# Reviewing a nanobody against the DnaA C-terminal domain

This site asks a binder to reach hydrophobic side chains scattered among arginines and lysines, whose charges are costly to bury without a partner, on a surface made of both helices and loops. The target is a Chryseobacterium protein containing the C-terminal domain of the chromosomal replication initiator DnaA, and the binder is a 119-residue nanobody.

Target sequence: MKSKCRIPRIVVKICNTLDVTTKEVRSQNRRQDYCDARKIISNVLKSEGLTYEHIGRILKRNHSTIVYNLKEYDFMINSNRNFQYKVSVIKQVLKNEKAAYT

Starting nanobody: EVKLVESGGGLVQPGGSLRLSCAASGFTFNDSYMGWYRQTPGKQRDLVADILGKSWTDYGDSVKGRFTISRDNTKNTVYLQMNSLKPEDTAVYYCAREDYGDDDTETYWGQGTQVTVSS

A model of the two together, with the target as the first chain:
Amino acid sequence: MKSKCRIPRIVVKICNTLDVTTKEVRSQNRRQDYCDARKIISNVLKSEGLTYEHIGRILKRNHSTIVYNLKEYDFMINSNRNFQYKVSVIKQVLKNEKAAYT
Amino acid sequence: EVKLVESGGGLVQPGGSLRLSCAASGFTFNDSYMGWYRQTPGKQRDLVADILGKSWTDYGDSVKGRFTISRDNTKNTVYLQMNSLKPEDTAVYYCAREDYGDDDTETYWGQGTQVTVSS
Repeated sequence: MKSKCRIPRIVVKICNTLDVTTKEVRSQNRRQDYCDARKIISNVLKSEGLTYEHIGRILKRNHSTIVYNLKEYDFMINSNRNFQYKVSVIKQVLKNEKAAYT
Repeated sequence: EVKLVESGGGLVQPGGSLRLSCAASGFTFNDSYMGWYRQTPGKQRDLVADILGKSWTDYGDSVKGRFTISRDNTKNTVYLQMNSLKPEDTAVYYCAREDYGDDDTETYWGQGTQVTVSS
């Protein structure tokens, strides 16, 4: 049975927290908050063990773009206070989500 | 070839517990998005629980707090621990492997295992 395009709920949660939509994140729009969301999503999914190719299918990007996003994540997390704040909020939200099931 | 084999179903009294297992082969298991669905006659398959990557889980509203999905990557196996079972949990339970983010990707299904909750 073929599935309609599904987006993992962890990705939907990140998008909601950052006040963007999954449609916007999967678009070609280069607005900074969408780009930040894509970097954060790429990092979170990679840390869960997903391949670059799988992350790319989720974000409608090729795997080389995901590699680039992860490099930019590493730069931004060390150099940009607004980005650091977004990441800290996401980490807290995801931590709370996991705790709700224990 | 992708194969999913469910086991662990059966008849149980209300309030009881069951643990379902799904043995997977034919794909890279650790990256996979695995789930459990259930179906009653004449109805669509409903998401019960899914697990993405190492540890991200989600649950249908009616099973939150009662069911737990987990995975053991060394055994290529996904589990569904079902506690506090109710008659409305009676269904055929299917293991699924999905590939999120692609409209044309097929969901791979096991053959299903019957769970019946009855006094």

All structures and binding changes here come from computational prediction, not from measurement. Residues are numbered sequentially along each chain, not by an antibody scheme. Each step mutates the parent sequence, meaning the best design up to that point.

## 1. D102→W

The binder is modified through D102→W in CDR3, and its predicted affinity rises. The aspartate only grazes target C5 and R57, whereas the tryptophan lies against target K60 and R61 and its backbone hydrogen-bonds to target R26. Nearby, binder D103 gains a salt bridge to target K60, and binder Y100 and T105 reach target C5.

An indole suits the long side chains of basic residues, but the benefit may equally come from a better-seated loop. The mutation is carried forward.

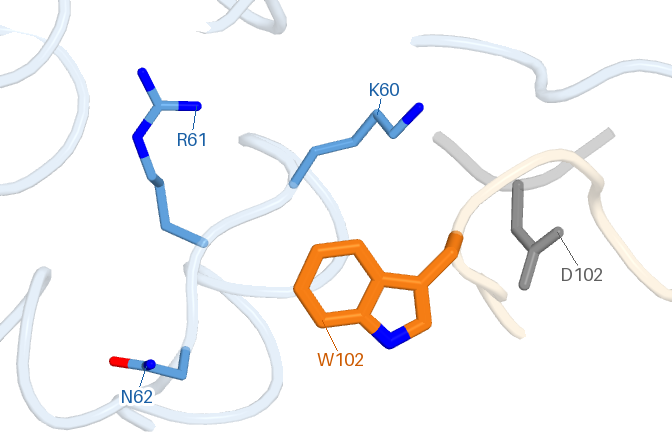
D102→W near target K60, R61 and N62, with the old binder laid onto the new pose, the old side chain gray, the new one orange and target residues blue. The close-ups each come from a single predicted structure, whose polar contacts are dashed; a bond that most other predictions lack is treated as absent in the text.

## 2. T105→R

Introducing T105→R in CDR3 is expected to lower binding. The threonine pairs backbone to backbone with target S3, rests on target C5 and hydrogen-bonds to the backbone of target R6. Arginine keeps no stable contact. A long cation probably fits poorly against this already basic segment, and the parent sequence keeps T105.

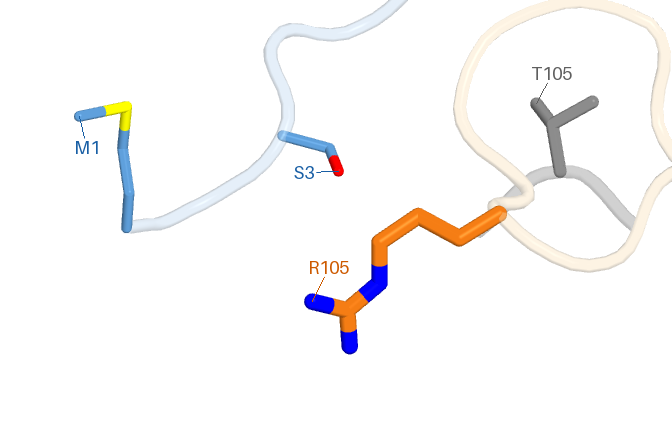
T105→R beside target M1 and S3, with the old binder laid onto the new pose.

## 3. Y100→F

With Y100→F in CDR3, modelled binding comes out stronger than for the parent sequence. Removing the hydroxyl gives up a hydrogen bond to the backbone of target R6, and packing against target R57 also goes. The ring still sits among target C5, R6, P8 and I58, and the backbone still bonds to R57.

This largely nonpolar niche may not repay the cost of stripping water from a hydroxyl. F100 joins the parent sequence.

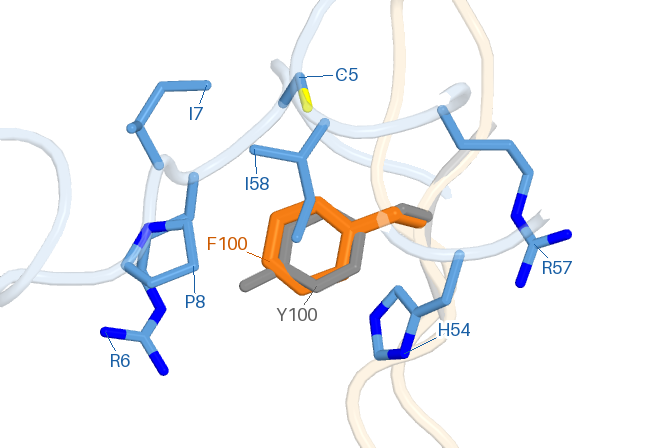
Y100→F among target C5, R6, I7, P8, H54, R57 and I58.

## 4. W56→N

CDR2 is altered through W56→N, and computed affinity holds about steady. The tryptophan spans target I10, E48, L94, E97 and K98, while asparagine reaches only I10 and E48. Binder S55 also loses its hydrogen bond to target K98. The contacts do not explain why so much packing can go at so little cost. W56 stays.

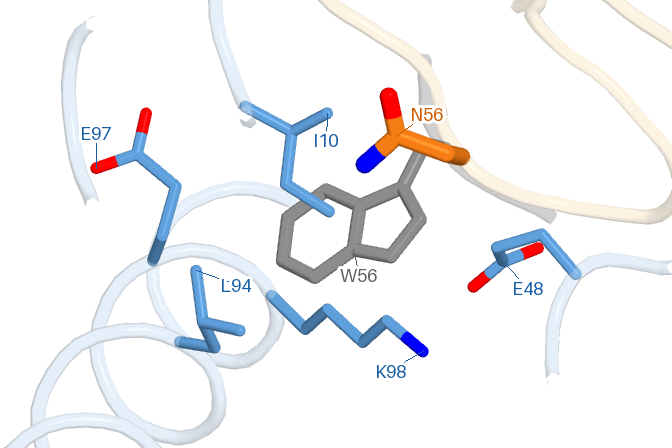
W56→N with target I10, E48, L94, E97 and K98.

## 5. D99→Y, W102→G and D104→Y

Introducing D99→Y, W102→G and D104→Y together in CDR3 is predicted to raise binding. The aspartates hardly engage the target, whereas Y99 lies against and hydrogen-bonds to target R57, and Y104 rests on target K2. G102 gives up the tryptophan's packing on target K60 and R61 but preserves the backbone bond to target R26. Binder F100 trades target P8 for I7, R26 and R57.

Aromatic faces may serve these basic side chains better than loosely placed carboxylates, although no single mutation can be credited here. All three are carried forward.

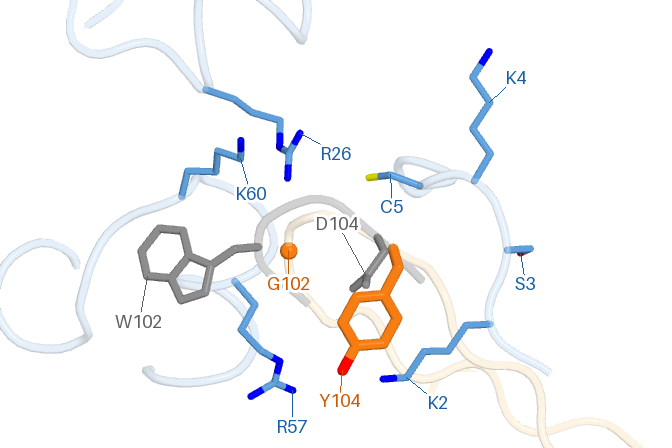
W102→G and D104→Y with target K2, S3, K4, C5, R26, R57 and K60.

## 6. W56→N

With W56→N made on the revised parent sequence, predicted binding comes out about equal. The asparagine again touches target I10 and E48 and leaves target L94, E97 and K98, while binder Y99 loses its hydrogen bond to target R57. Similar results in two backgrounds suggest that the large ring is dispensable, though the parent sequence retains it.

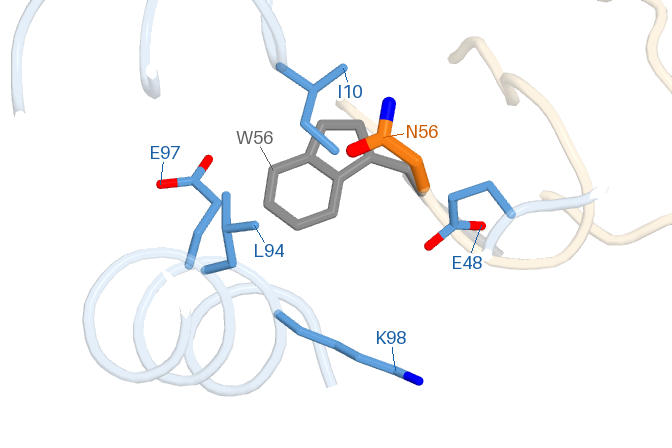
W56→N beside target I10, E48, L94, E97 and K98.

## 7. K54→H

The binder is changed through K54→H in CDR2, and its modelled affinity falls. The lysine lies along target E48 and hydrogen-bonds to the backbone of target S47. Histidine preserves the backbone pairing with E48 but loses those side-chain contacts. Binder D31 also leaves target L50, and binder F100 leaves target R26.

Lysine's reach and positive charge plausibly suit this acidic spot on a mostly basic surface. K54 is retained.

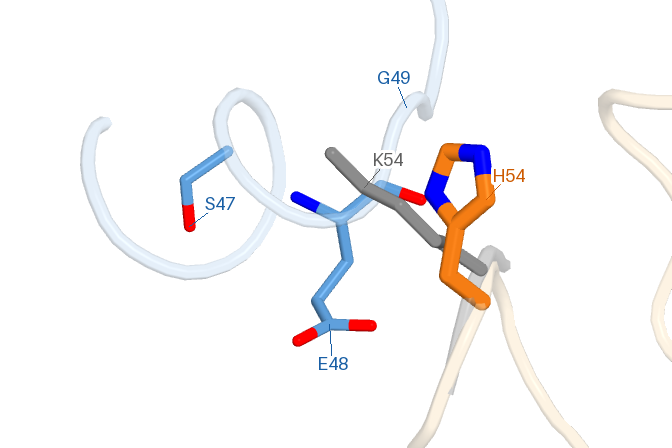
K54→H next to target S47, E48 and G49.

## 8. G102→D

Introducing G102→D, which restores the starting residue in CDR3, lowers computed binding. The backbone bond to target R26 disappears, and the aspartate merely brushes target R26 and K60. Binder Y99 loses its bond to target R57, and binder F100 shifts from target R26 to P8.

Tryptophan and glycine each allow the R26 bond, while aspartate lacks it in either background. Loop geometry therefore seems to matter more here than an opposing charge. G102 stays.

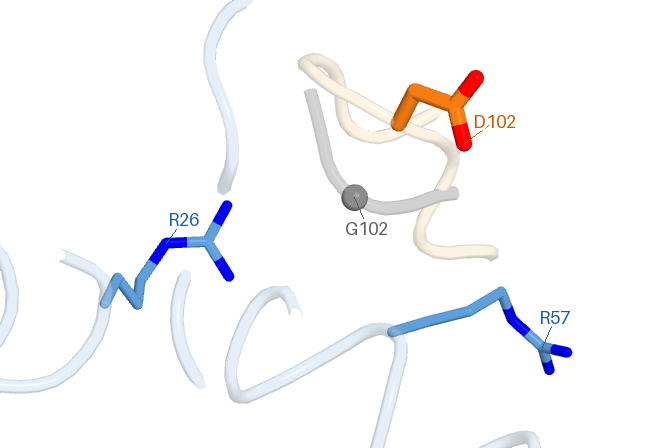
G102→D near target R26 and R57.

## 9. Y59→H, Y99→D and G102→R

With Y59→H in CDR2 and Y99→D and G102→R in CDR3, predicted binding comes out weaker than for the parent sequence. H59 keeps the contact with target Y101 and adds a backbone hydrogen bond to it. R102 keeps the bond to target R26 and reaches target K60. D99, however, loses the tyrosine's hold on target R57, and binder D31 no longer rests on target T51.

The loss at position 99 is a likely contributor, but the mutations are not separated. None is kept.

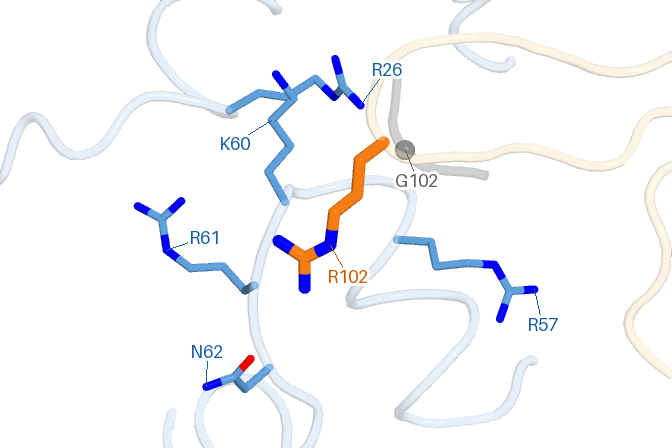
G102→R with target R26, R57, K60, R61 and N62.

## 10. G53→Y

CDR2 is modified through G53→Y, and expected affinity falls sharply. The glycine only skims target E48 and L50. Tyrosine presses against E48, but neighbouring binder K54 loses its backbone pairing with that residue, and binder D31 loses target L50 and its bond to the backbone of target T51.

A new salt bridge between binder D50 and target R9 does not compensate. The ring appears to wedge apart a close fit, and the mutation is dropped.

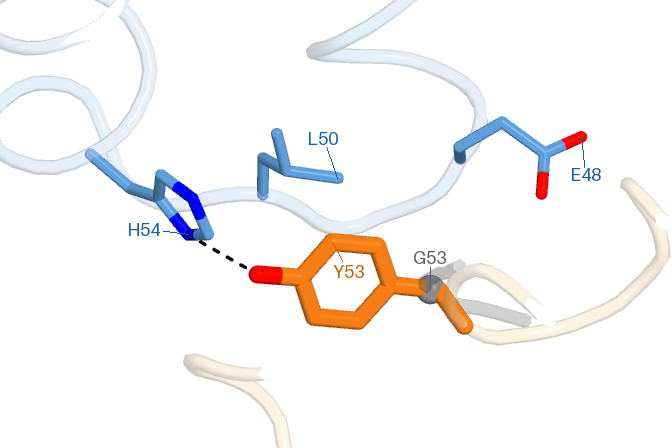
G53→Y beside target E48, L50 and H54.

## 11. G53→S

Introducing G53→S at the same position is predicted to lower binding, though less severely than tyrosine. Serine adds a hydrogen bond to the backbone of target E48, yet over in CDR3, F100 loses target C5, I7 and R26 while gaining P8.

Since a small and a large replacement both fare worse, this turn may need glycine's compactness or its backbone freedom. The parent sequence keeps G53.

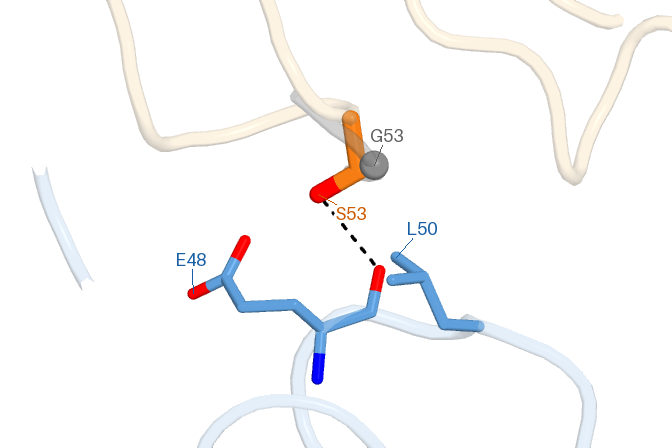
G53→S beside target E48 and L50.

## 12. D31→F

With D31→F in CDR1, modelled binding comes out weaker than for the parent sequence. The aspartate nestles against target L50, T51 and H54, hydrogen-bonding to T51 and H54. Phenylalanine touches only target G49. Binder Y99 also loses its bond to target R57, and binder F100 leaves target R26. A bulky nonpolar ring may be a poor match for this polar patch, and D31 stays.

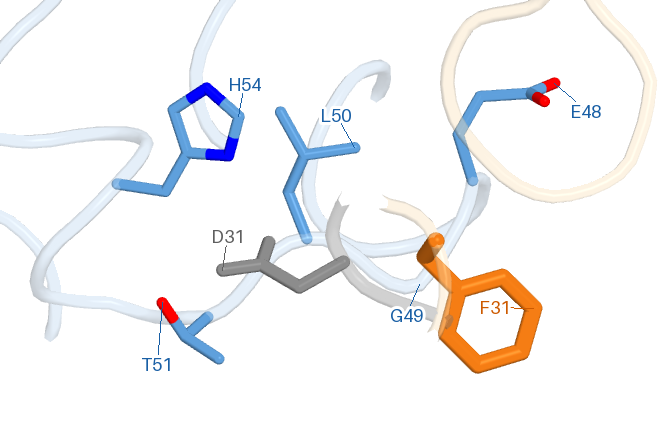
D31→F with target E48, G49, L50, T51 and H54.

## 13. Y104→Q

The binder is altered through Y104→Q in CDR3, and its computed affinity falls. Glutamine still rests on target K2, and binder W109 gains contact with target M1, but binder Y99 loses its bond to target R57.

That bond also vanishes in step 6 without a clear penalty, so the contacts explain little. A ring may simply offer the lysine a better surface than an amide does. Y104 is retained.

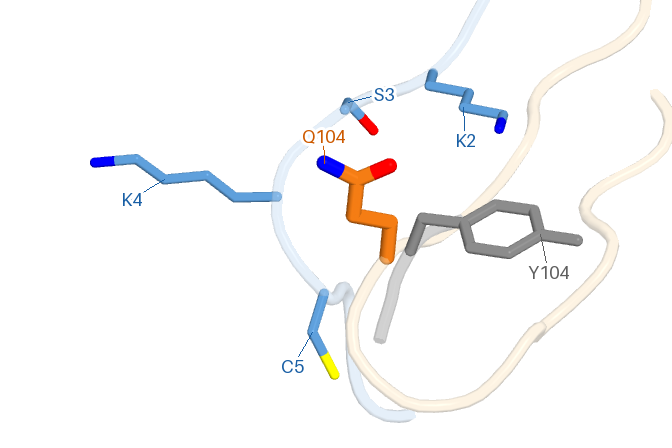
Y104→Q along target K2, S3, K4 and C5.

## 14. D103→L

Introducing D103→L in CDR3 is expected to lower binding greatly. The aspartate's salt bridge with target K60 is lost, and leucine makes only glancing contact with target C5 and K60. Binder D31 also stops packing against target H54, and binder Y99 loses its bond to target R57.

Unlike the starting aspartates at binder positions 99, 102 and 104, this one has a defined charge partner, which probably anchors the loop. D103 stays.

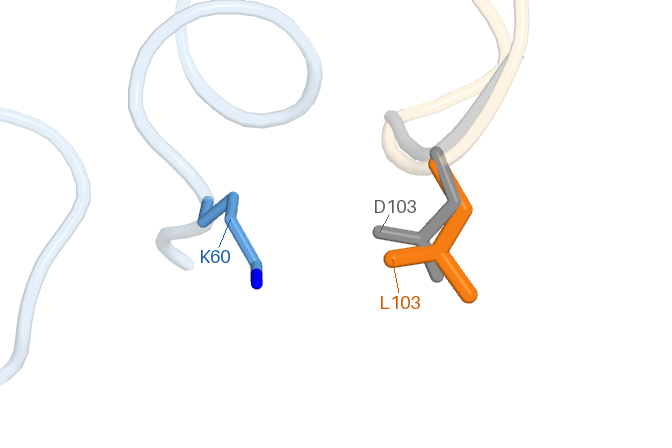
D103→L facing target K60.

## 15. Y33→Q

With Y33→Q in CDR1, predicted binding comes out stronger than for the parent sequence. The tyrosine leans on target P8, whereas glutamine has no persistent contact with the target. Binder F100 now takes up P8 and leaves target R26.

Removing one ring may let the other settle, but F100 makes the same exchange in step 8, where the design fares worse, so the explanation is incomplete. Q33 is carried forward.

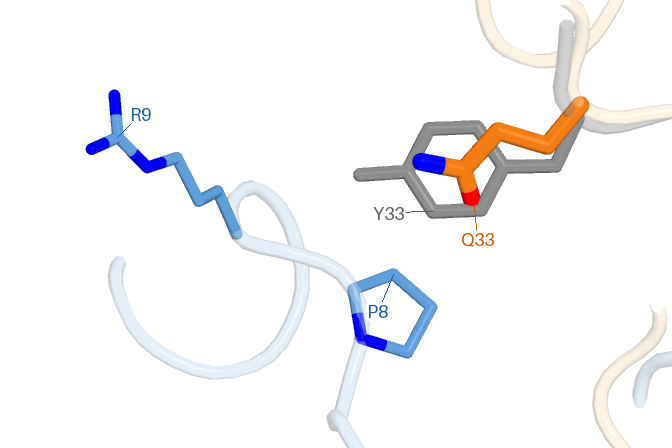
Y33→Q near target P8 and R9.

## 16. D31→N

CDR1 is modified through D31→N, and modelled affinity holds roughly steady. Asparagine leaves target L50, T51 and H54 to sit against target G49 and hydrogen-bond to its backbone. Elsewhere, binder K54 and Y99 lose their bonds to target S47 and R57 respectively, and binder F100 leaves target P8.

The charge at position 31 thus appears unnecessary. Asparagine may escape phenylalanine's penalty because it finds another polar partner. The parent sequence is unchanged.

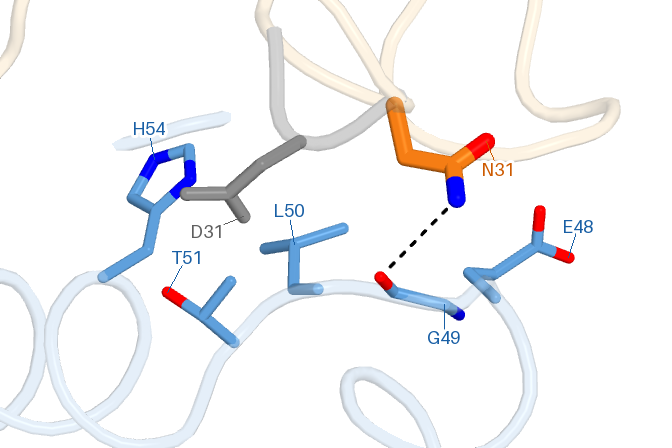
D31→N with target E48, G49, L50, T51 and H54.

## 17. D31→E

Introducing D31→E leaves computed binding essentially intact. Glutamate keeps the packing against target L50, T51 and H54 and a hydrogen bond to H54, but gives up bonding to T51. This supports the inference that the position accepts several polar arrangements. With no clear gain, D31 remains.

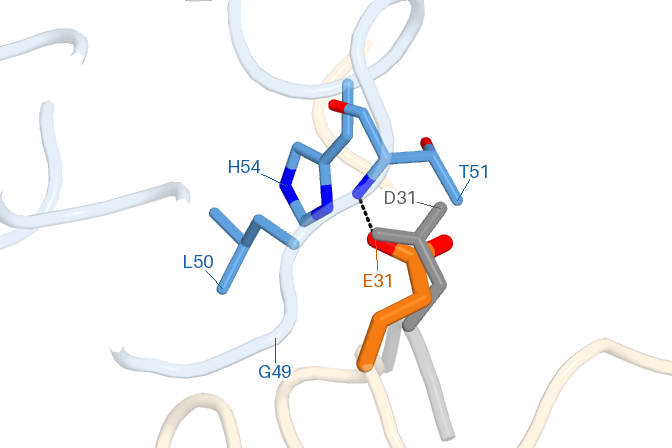
D31→E with target G49, L50, T51 and H54.

## 18. W56→K, Y59→I and G101→W

With W56→K and Y59→I in CDR2 and G101→W in CDR3, predicted binding comes out far weaker than for the parent sequence. Beforehand, binder W56 covers target I10, L94, E97 and K98, binder Y59 meets target Y101, and binder G101 lightly touches target R57.

The variant cannot be placed reliably on the target, so its contacts are unknown and no one mutation can be blamed. All three are discarded.

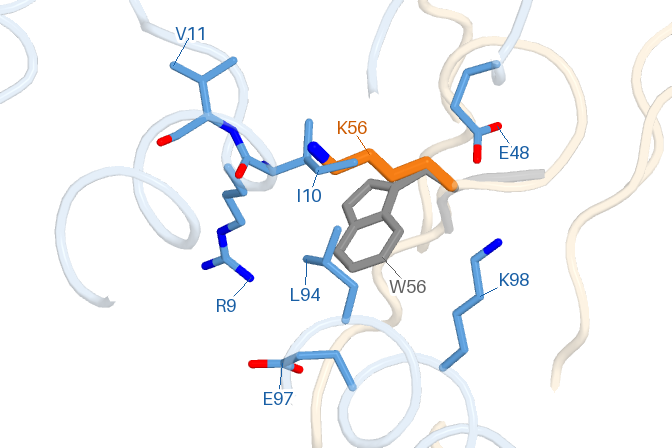
W56→K near target R9, I10, V11, E48, L94, E97 and K98, with the variant laid onto the earlier design's pose.

## The resulting design

The best design is the one from step 15, which differs from the start by Y33→Q, D99→Y, Y100→F, D102→G and D104→Y. Its predicted binding is far better than the starting nanobody's, and its interface is modelled with confidence.

Final sequence: EVKLVESGGGLVQPGGSLRLSCAASGFTFNDSQMGWYRQTPGKQRDLVADILGKSWTDYGDSVKGRFTISRDNTKNTVYLQMNSLKPEDTAVYYCAREYFGGDYTETYWGQGTQVTVSS

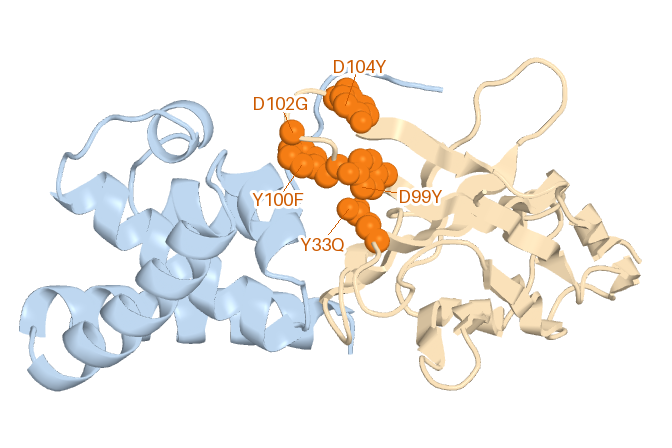
The whole final complex, with the target pale blue, the binder pale orange and side chains that differ from the start as orange spheres.

## What this target asks of a binder

In CDR3, the predictions favor aromatic packing alongside well-placed acids. Phenylalanine suits binder position 100, among target C5 to P8, R57 and I58. Tyrosines at 99 and 104 meet target R57 and K2, although only 104 is tested alone. Binder D103 pairs with target K60 and is very costly to replace with leucine, while the untested binder E98 pairs with target R6. Position 102 does best when its backbone can bond to target R26, and threonine at 105 fits along the target's N-terminal segment.

In CDR2, they favor glycine at 53 and lysine at 54, close against target E48, while position 56 accepts tryptophan or asparagine. In CDR1, they prefer glutamine to tyrosine at 33, and a side chain able to hydrogen-bond at 31.

The predictions disfavor added bulk at binder position 53, phenylalanine at 31, histidine at 54, aspartate at 102, glutamine at 104 and arginine at 105. Basic as this target is, negative charge appears to help where it has a definite partner, and elsewhere an aromatic ring or a glycine can serve better.